# Recognizing charge and grease on a Tox-URI2 domain

The site considered here, on a Tox-URI2 domain-containing protein, poses a mixed chemical problem. A helix bearing arginines, lysine, leucine and glycine lies beside a loop with two tryptophans. A nanobody must therefore accommodate flexible positive charges, exposed backbone and broad aromatic rings all at once.

Target sequence: MNHGYEIYTKSGGKKNVVKVGISAGRLNKNGSSRRANKQVRKWNKQAGYEKYKSRVVQKKLKGRSKALRWEQGHVNRVYLKKAKLNKHRRPTPQKWRWY

Starting nanobody: QVQLQESGGGLVQAGGSLRLSCAASGNLDDFGVTGWYRQAPGKERELVAGILIGGSTGYADSVKGRFTISRDNAKNTVYLQMNSLKPEDTAVYYCAVSWLLLSVRPSDMDYWGQGTQVTVSS

Predicted structure:
């Protein structure tokens, strides 16, 4: 069972998604992602302040194929909404095709 | 859970017009793509028109210039204006949404309406 998450920044009240990810790991009791929280702690230490936050966007992604499909689709979606994805490597946003 | 309800189908003479509505129980801003599809007897379900979360639209070649998709976010409703209707437009029309932005293939849609019959007589 997988989940999908975002890591984001907020500056002047404006949210920017910097990374989209998936994990097979269990969620914490409060519903947060252990994988995402580990990455956020690392990046905040490097930044020297609480710059990054995370949230779980999707739960109960059954199987890796469904999780990868979710990851690509969500990357495309946030990119269309002008997220910078400036700490995201893979998958890259896809150009939309109607056919 | 999201529910979609189509309305506006019916019987119309060739050359006539119909406006289909798709009311959503969820916030349309949560979906990457919304589409109108149709299925005639003995045929596969096909995309008629789609609209992306960013407002971009697309149409099947067979309906370009005759059909217009639009979205009213305040009413949480997507419309299909169908003009210059032809007998070959006869089908059950479905609205569908996906919260992901992958494709418009029917297999990539997450929620479907129940369908509304459109019948175009000669």
């Amino acid at each position: 069972m997988n989940h999908g998450y975002e890591i984001y920044t907020k500056s002047g009240g404006k949210k920017n998604v910097v990374k989209v990810g998936i994990s097979a790991g269990r969620l914490n009791k409060n519903g947060s992602s252990r994988r995402a929280n580990k990455q956020v702690r690392k990046w905040n230490k490097q930044a020297g302040y609480e710059k990054y936050k995370s949230r779980v966007v999707q739960k109960k992604l059954k199987g890796r194929s469904k999780a990868l499909r979710w990851e690509q689709g969500h990357v495309n979606r946030v990119y269309l909404k002008k997220a910078k994805l400036n700490k995201h490597r893979r998958p890259t946003p896809q150009k939309w095709r109607w056919y | 859970q999201v529910q979609l309800q189509e309305s506006g189908g019916g019987l119309v003479q060739a050359g006539g017009s119909l406006r289909l509505s798709c009311a959503a129980s969820g916030n349309l801003d949560d979906f990457g793509v919304t589409g109108w599809y149709r299925q005639a007897p003995g045929k596969e379900r096909e995309l008629v028109a789609g609209i992306l979360i960013g407002g971009s639209t697309g149409y099947a070649d067979s309906v370009k210039g005759r059909f217009t998709i639009s979205r009213d976010n305040a009413k949480n409703t997507v419309y299909l204006q169908m003009n210059s209707l032809k007998p070959e437009d006869t089908a059950v029309y479905y609205c569908a949404v996906s919260w992901l932005l992958l494709s418009v293939r029917p297999s990539d849609m997450d929620y479907w309406g129940q369908g509304t019959q459109v019948t175009v007589s000669s």

Every structure and effect on binding described here comes from computation, not experiment. Residues are numbered sequentially along each chain, without an antibody numbering scheme.

Initially, the binder's CDR3 loop lays L100, L101 and L102 along the target helix, CDR2 meets target L80, K81, W96 and W98, and CDR1 reaches target R77 and W96. Each trial modifies the best design so far, called the current lead.

## The helix face and the tryptophan patch

In the presence of D30E+W99Y, predicted binding to the target is diminished. In the starting design, binder D30 and W99 both hydrogen-bond through their backbones to target R77, and W99 also rests against target Q58 and R77. Both substitutions are chemically conservative, yet the variant cannot be placed reliably on the target, so contacts cannot explain the loss. The starting design remains the current lead.

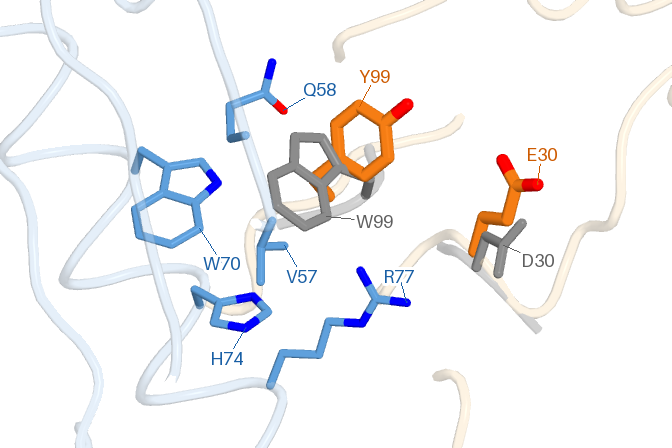
D30E+W99Y is laid onto the earlier pose near target Q58, W70 and R77, with old side chains gray, new ones orange and target residues blue. Throughout, dashed lines are the polar contacts of just the one model drawn; a bond that most other predictions lack is treated as absent in the text.

For binding to the target, I53T+W99P is predicted to be beneficial. Binder T53 touches target K81 as the isoleucine did, while P99 gives up the tryptophan's packing but keeps the backbone hydrogen bond to target R77. Elsewhere, binder T57 gains a backbone hydrogen bond to target W98, and binder D110 a salt bridge with target R69. Proline may hold CDR3 in a useful shape, though neither substitution is tested alone. Both are carried forward.

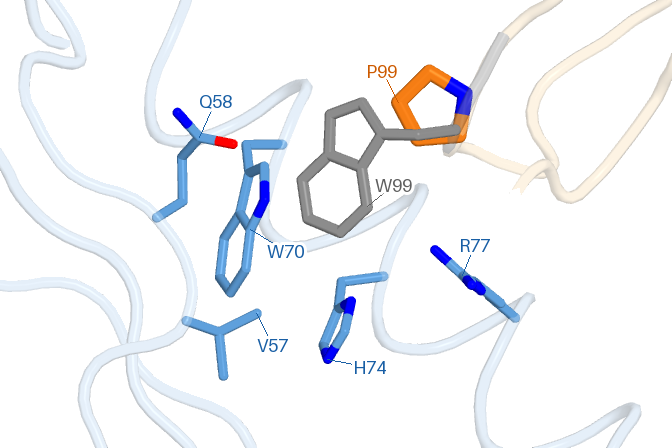
W99P is shown beside target Q58, W70, H74 and R77.

The L52I variant is expected to show stronger binding than the current lead. Either side chain nestles among target L80, W96 and W98, and binder S56 now adds a hydrogen bond to that W98. Moving the branch point closer to the backbone plausibly improves the fit to this hydrophobic patch at no change in size. I52 is kept.

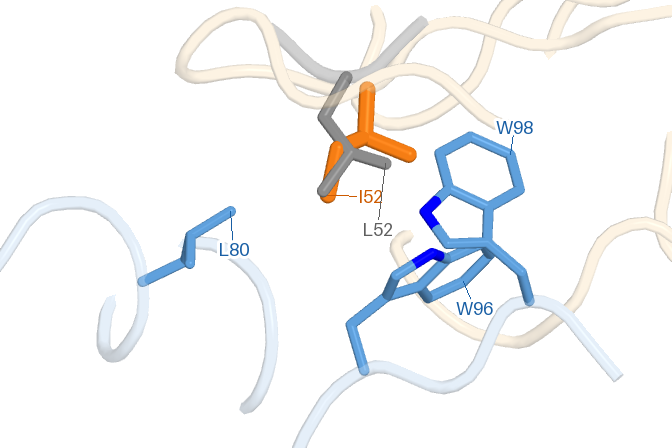
L52I is shown among target L80, W96 and W98.

In the I51L+S103P variant, the modelled interaction with the target is greatly weakened. Beforehand, binder I51 only grazes target W98, and binder S103 only grazes target W96; afterwards, no dependable pose emerges. Such light contacts do little to explain the result. A disturbed loop conformation is possible, but either substitution could be responsible, and both are dropped.

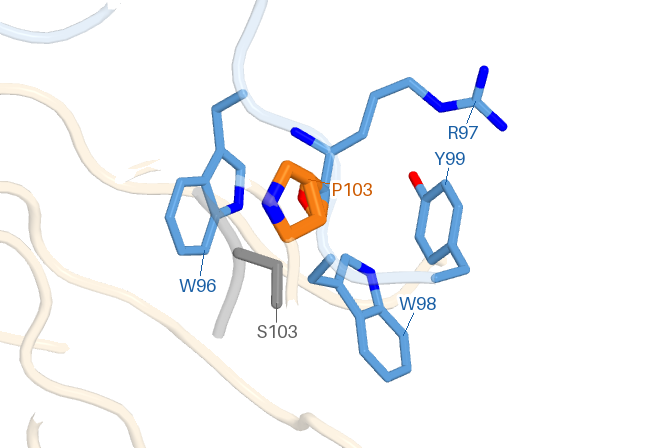
S103P is shown near target W96, R97 and W98.

## CDR3 around target R69

With D108G, the binder is predicted to hold the target far less tightly. Glycine retains the backbone hydrogen bond to target R69 but cannot form the aspartate's salt bridge. The hydrogen bonds from binder S56 to target W98 and from binder P99 to target R77 also disappear, although binder T53 gains packing against target R77 and K81. Lost charge and a more flexible CDR3 may both contribute. D108 stays.

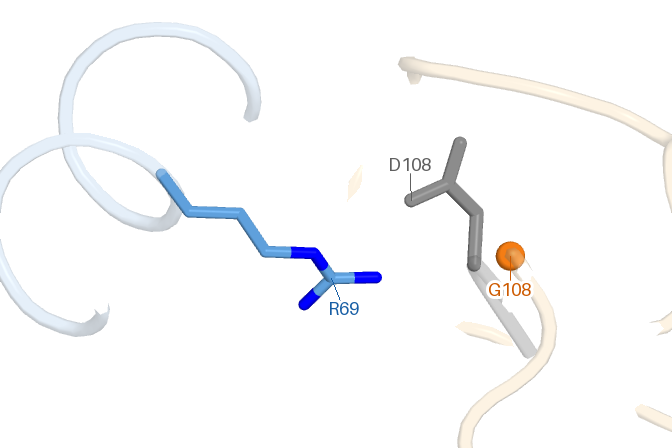
D108G is shown next to target R69.

L100S+L102Y appears highly detrimental to computed binding. Binder L100 spans target R69, W70, G73 and H74, whereas serine reaches only G73. Tyrosine at binder position 102 keeps the leucine's contacts with target R69 and Q72 but loses G73. Among other changes, binder L101 leaves target L80. A glycine exposes the surface of a helix, and the leucines probably cover it better than this pair does. Both leucines are retained.

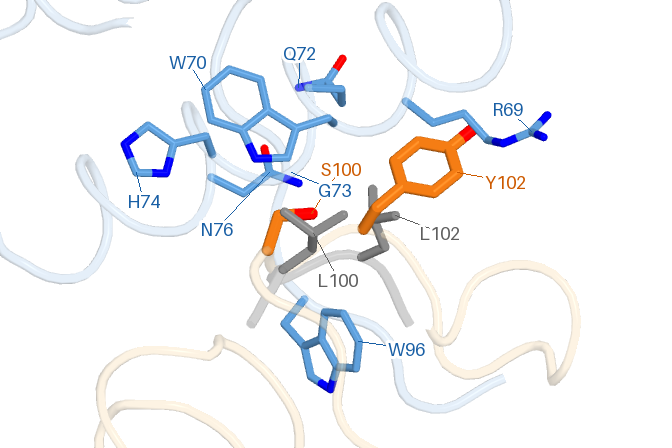
L100S+L102Y is shown against target R69, W70, Q72, G73 and H74.

## The surroundings of target R77

In the presence of G32R+D110N, predicted binding is sharply diminished. In the current lead, binder G32 lies at the fringe of target R77, and binder D110 pairs with target R69. The variant has no trustworthy pose. Adding a positive charge and removing a negative one should both be unfavorable opposite arginines, but this is an inference and the effects cannot be separated. Neither is adopted.

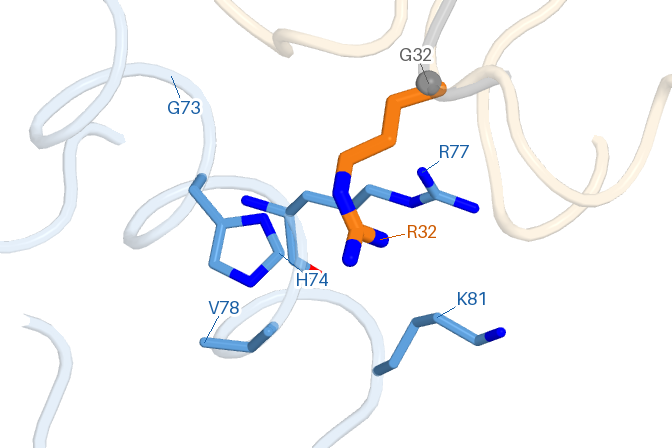
G32R is laid onto the earlier pose near target H74, R77 and K81.

For binding to the target, F31D+I52L is computed to be harmful. Binder F31 only brushes target R77, whereas D31 lies against R77 and K81 and forms a salt bridge with the lysine. However, the backbones of binder D29 and D30 lose their hydrogen bonds to target R77. The restored binder L52 keeps the target tryptophans but misses L80, and the bond from binder S56 to target W98 is lost. Since leucine has already fared worse than isoleucine here, D31 cannot be judged separately. The current lead stands.

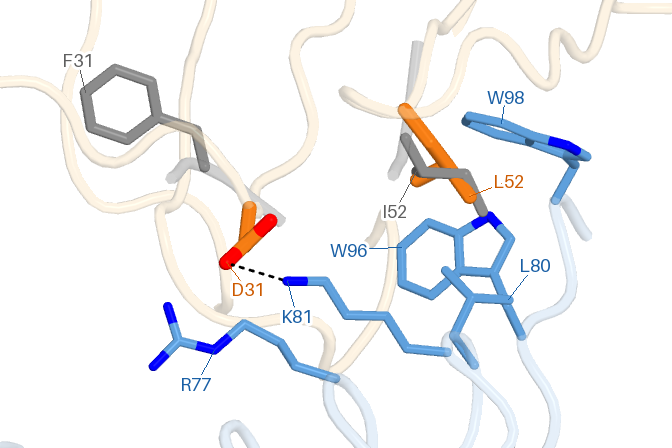
F31D+I52L is shown with target R77, L80, K81, W96 and W98.

The P99M+S103L variant is expected to bind much more weakly than the current lead. Binder P99 offers a backbone hydrogen bond to target R77, and binder S103 skims target W96, but where their replacements would sit is uncertain. Releasing the proline's constraint or adding bulk at position 103 might reshape the leucine-rich segment between them. The pair is discarded.

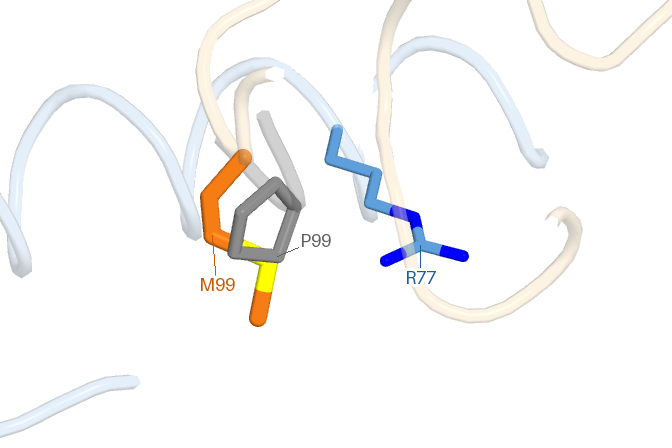
P99M is laid onto the earlier pose beside target R77.

## CDR2 and the acidic flank of CDR3

In the S56W+T57L variant, the predicted interaction is severely weakened. Binder position 56 trades a hydrogen bond to target W98 for packing against target L80, while binder position 57 stays in marginal contact with W98. Farther away, binder D29 and D30 lose their backbone bonds to target R77, and binder L100 loses target G73. The added bulk may shift the whole binder, costing more than it gains locally. Neither substitution is kept.

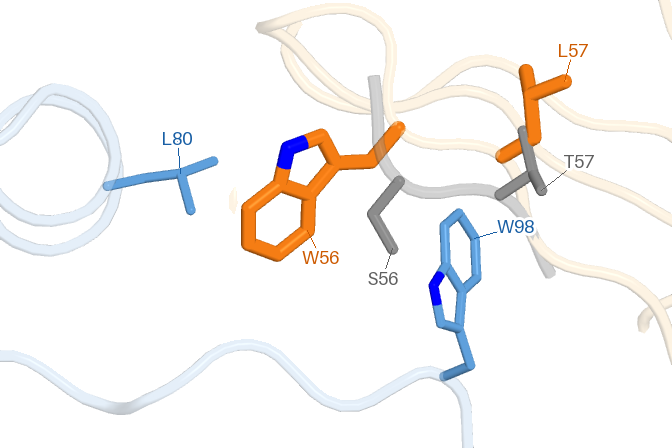
S56W+T57L is shown near target L80 and W98.

With G54D, the modelled binder grips the target more tightly. Binder G54 has no consistent contact, whereas D54 leans on target L80, and its neighbor T53 gains packing against target L80 and K81. The aspartate forms no salt bridge, so closer packing, perhaps aided by general attraction to a basic surface, is a likely explanation. The hydrogen bond from binder S56 to target W98 disappears, suggesting that it is dispensable. D54 joins the current lead.

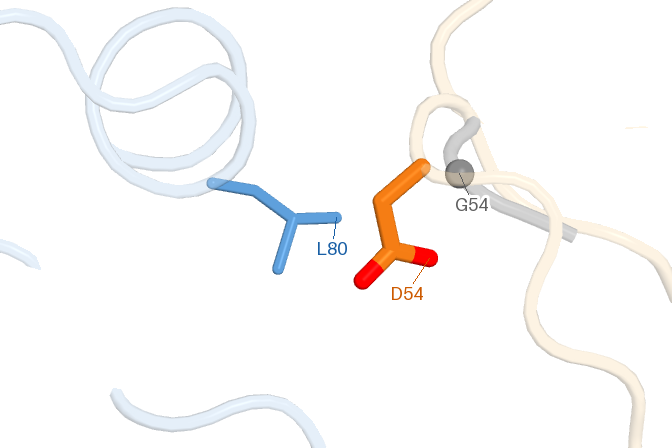
G54D is shown beside target L80.

D110L appears strongly detrimental to predicted binding. The aspartate's salt bridge with target R69 is removed, the leucine finds no lasting partner, and binder D108 loses its backbone hydrogen bond to the same arginine. This single substitution suggests that the carboxylate both pairs with the target and helps position the nearby loop. D110 stays.

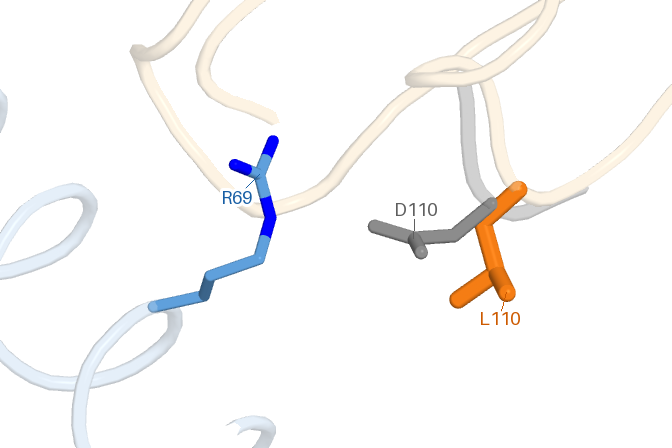
D110L is shown next to target R69.

In the presence of T34A+G58S, computed binding is enhanced. Binder position 34, in CDR1, makes no persistent target contact before or after. In CDR2, S58 settles against target W98, which the glycine scarcely reached. Binder D29 also exchanges its backbone hydrogen bond to target R77 for salt bridges with target R55 and R77. The benefit could arise directly from the serine or indirectly from the alanine adjusting CDR1. Both are carried forward.

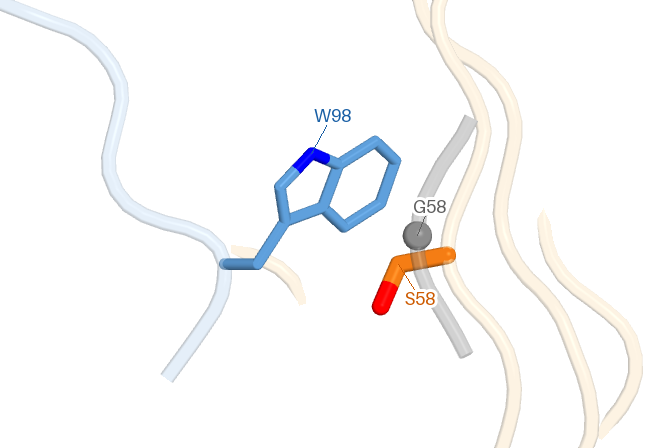
G58S is shown beside target W98.

For binding to the target, D54N+D110S is predicted to be harmful. Binder N54 preserves the contact with target L80, but S110 loses the salt bridge with target R69 and makes no stable contact in its place. Binder D108 switches from a backbone hydrogen bond to a salt bridge with that arginine, while binder D29 loses its bridge to target R77. The result fits a preference for aspartate at 110, although N54 may share the cost. The current lead is unchanged.

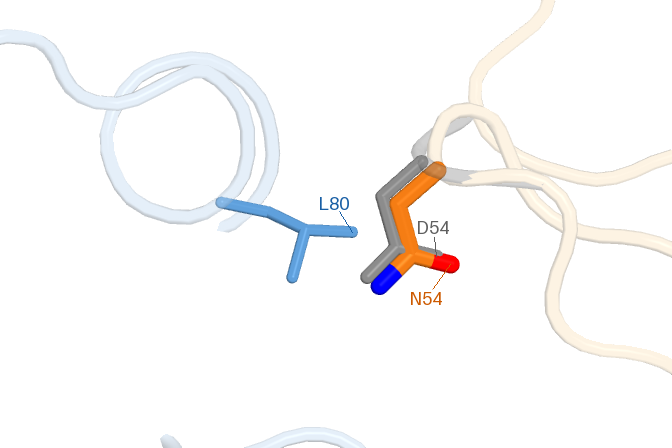
D54N is shown beside target L80.

## The CDR3 tip between the helix and target W96

The L101T+L102Y variant is expected to show far weaker binding than the current lead. Binder L101 hydrogen-bonds through its backbone to target N76 and the backbone of G73, and it fits against target N76, R77, L80 and W96. Binder L102 covers target R69, Q72 and G73. No reliable pose is found for the variant. A shorter, polar threonine and a bulkier tyrosine plausibly spoil this close fit, and the pair is rejected.

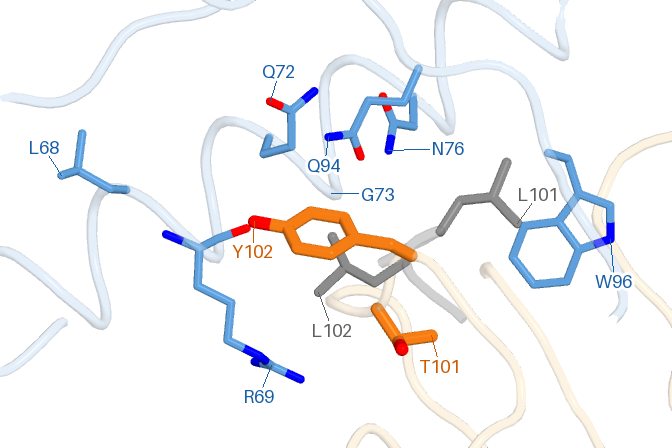
L101T+L102Y is laid onto the earlier pose near target R69, Q72, G73, N76 and W96.

In the S103E variant, the computed interaction is greatly weakened. Binder S103 makes only glancing contact with target W96, and the glutamate variant cannot be positioned with confidence, so contacts leave the loss unexplained. Every variant replacing this serine fares much worse, though only this one isolates it. A small residue may be needed for the loop's shape. S103 stays.

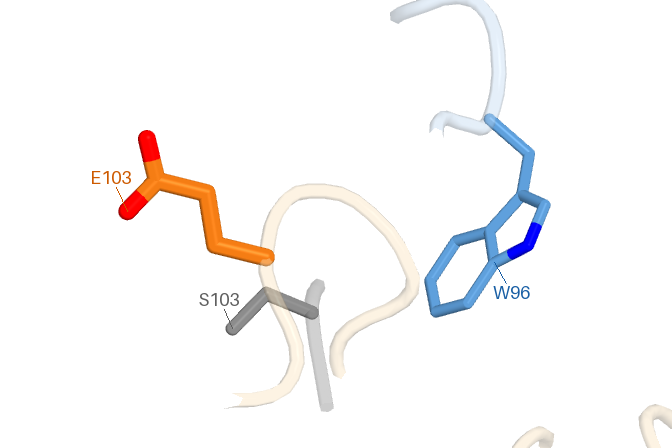
S103E is laid onto the earlier pose beside target W96.

## The interface as a whole

The best design carries T34A+L52I+I53T+G54D+G58S+W99P. It is predicted to bind far better than the starting nanobody, and its interface is modelled with confidence.

Final sequence: QVQLQESGGGLVQAGGSLRLSCAASGNLDDFGVAGWYRQAPGKERELVAGIITDGSTSYADSVKGRFTISRDNAKNTVYLQMNSLKPEDTAVYYCAVSPLLLSVRPSDMDYWGQGTQVTVSS

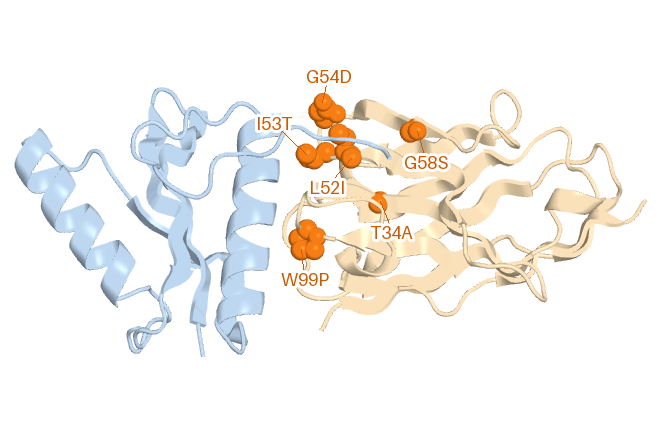
The final complex shows the target in pale blue and the binder in pale orange, with side chains that differ from the start as orange spheres.

The predictions favor an aliphatic center: binder L100, L101 and L102 around G73 of the target helix, with I52, V33 and V104 at the tryptophan patch. Isoleucine is preferred to leucine at binder position 52. Compact CDR2 side chains, T53, D54 and S58, extend the coverage of target L80, K81 and W98. P99 and S103 may support the shape of CDR3, although P99, like A34, T53 and S58, is tested only in combination.

Around this center, the predictions favor acidic residues facing the target's arginines. Binder D110 and D108 engage target R69, the latter through its backbone in the final model, while binder D29 pairs with target R55 and R77. Backbone hydrogen bonds from binder D30 and P99 also hold target R77. The changes to avoid are removing the CDR3 aspartates, replacing the central leucines with combinations of small polar and aromatic residues, crowding binder positions 56 and 57, and enlarging S103, however little it seems to touch.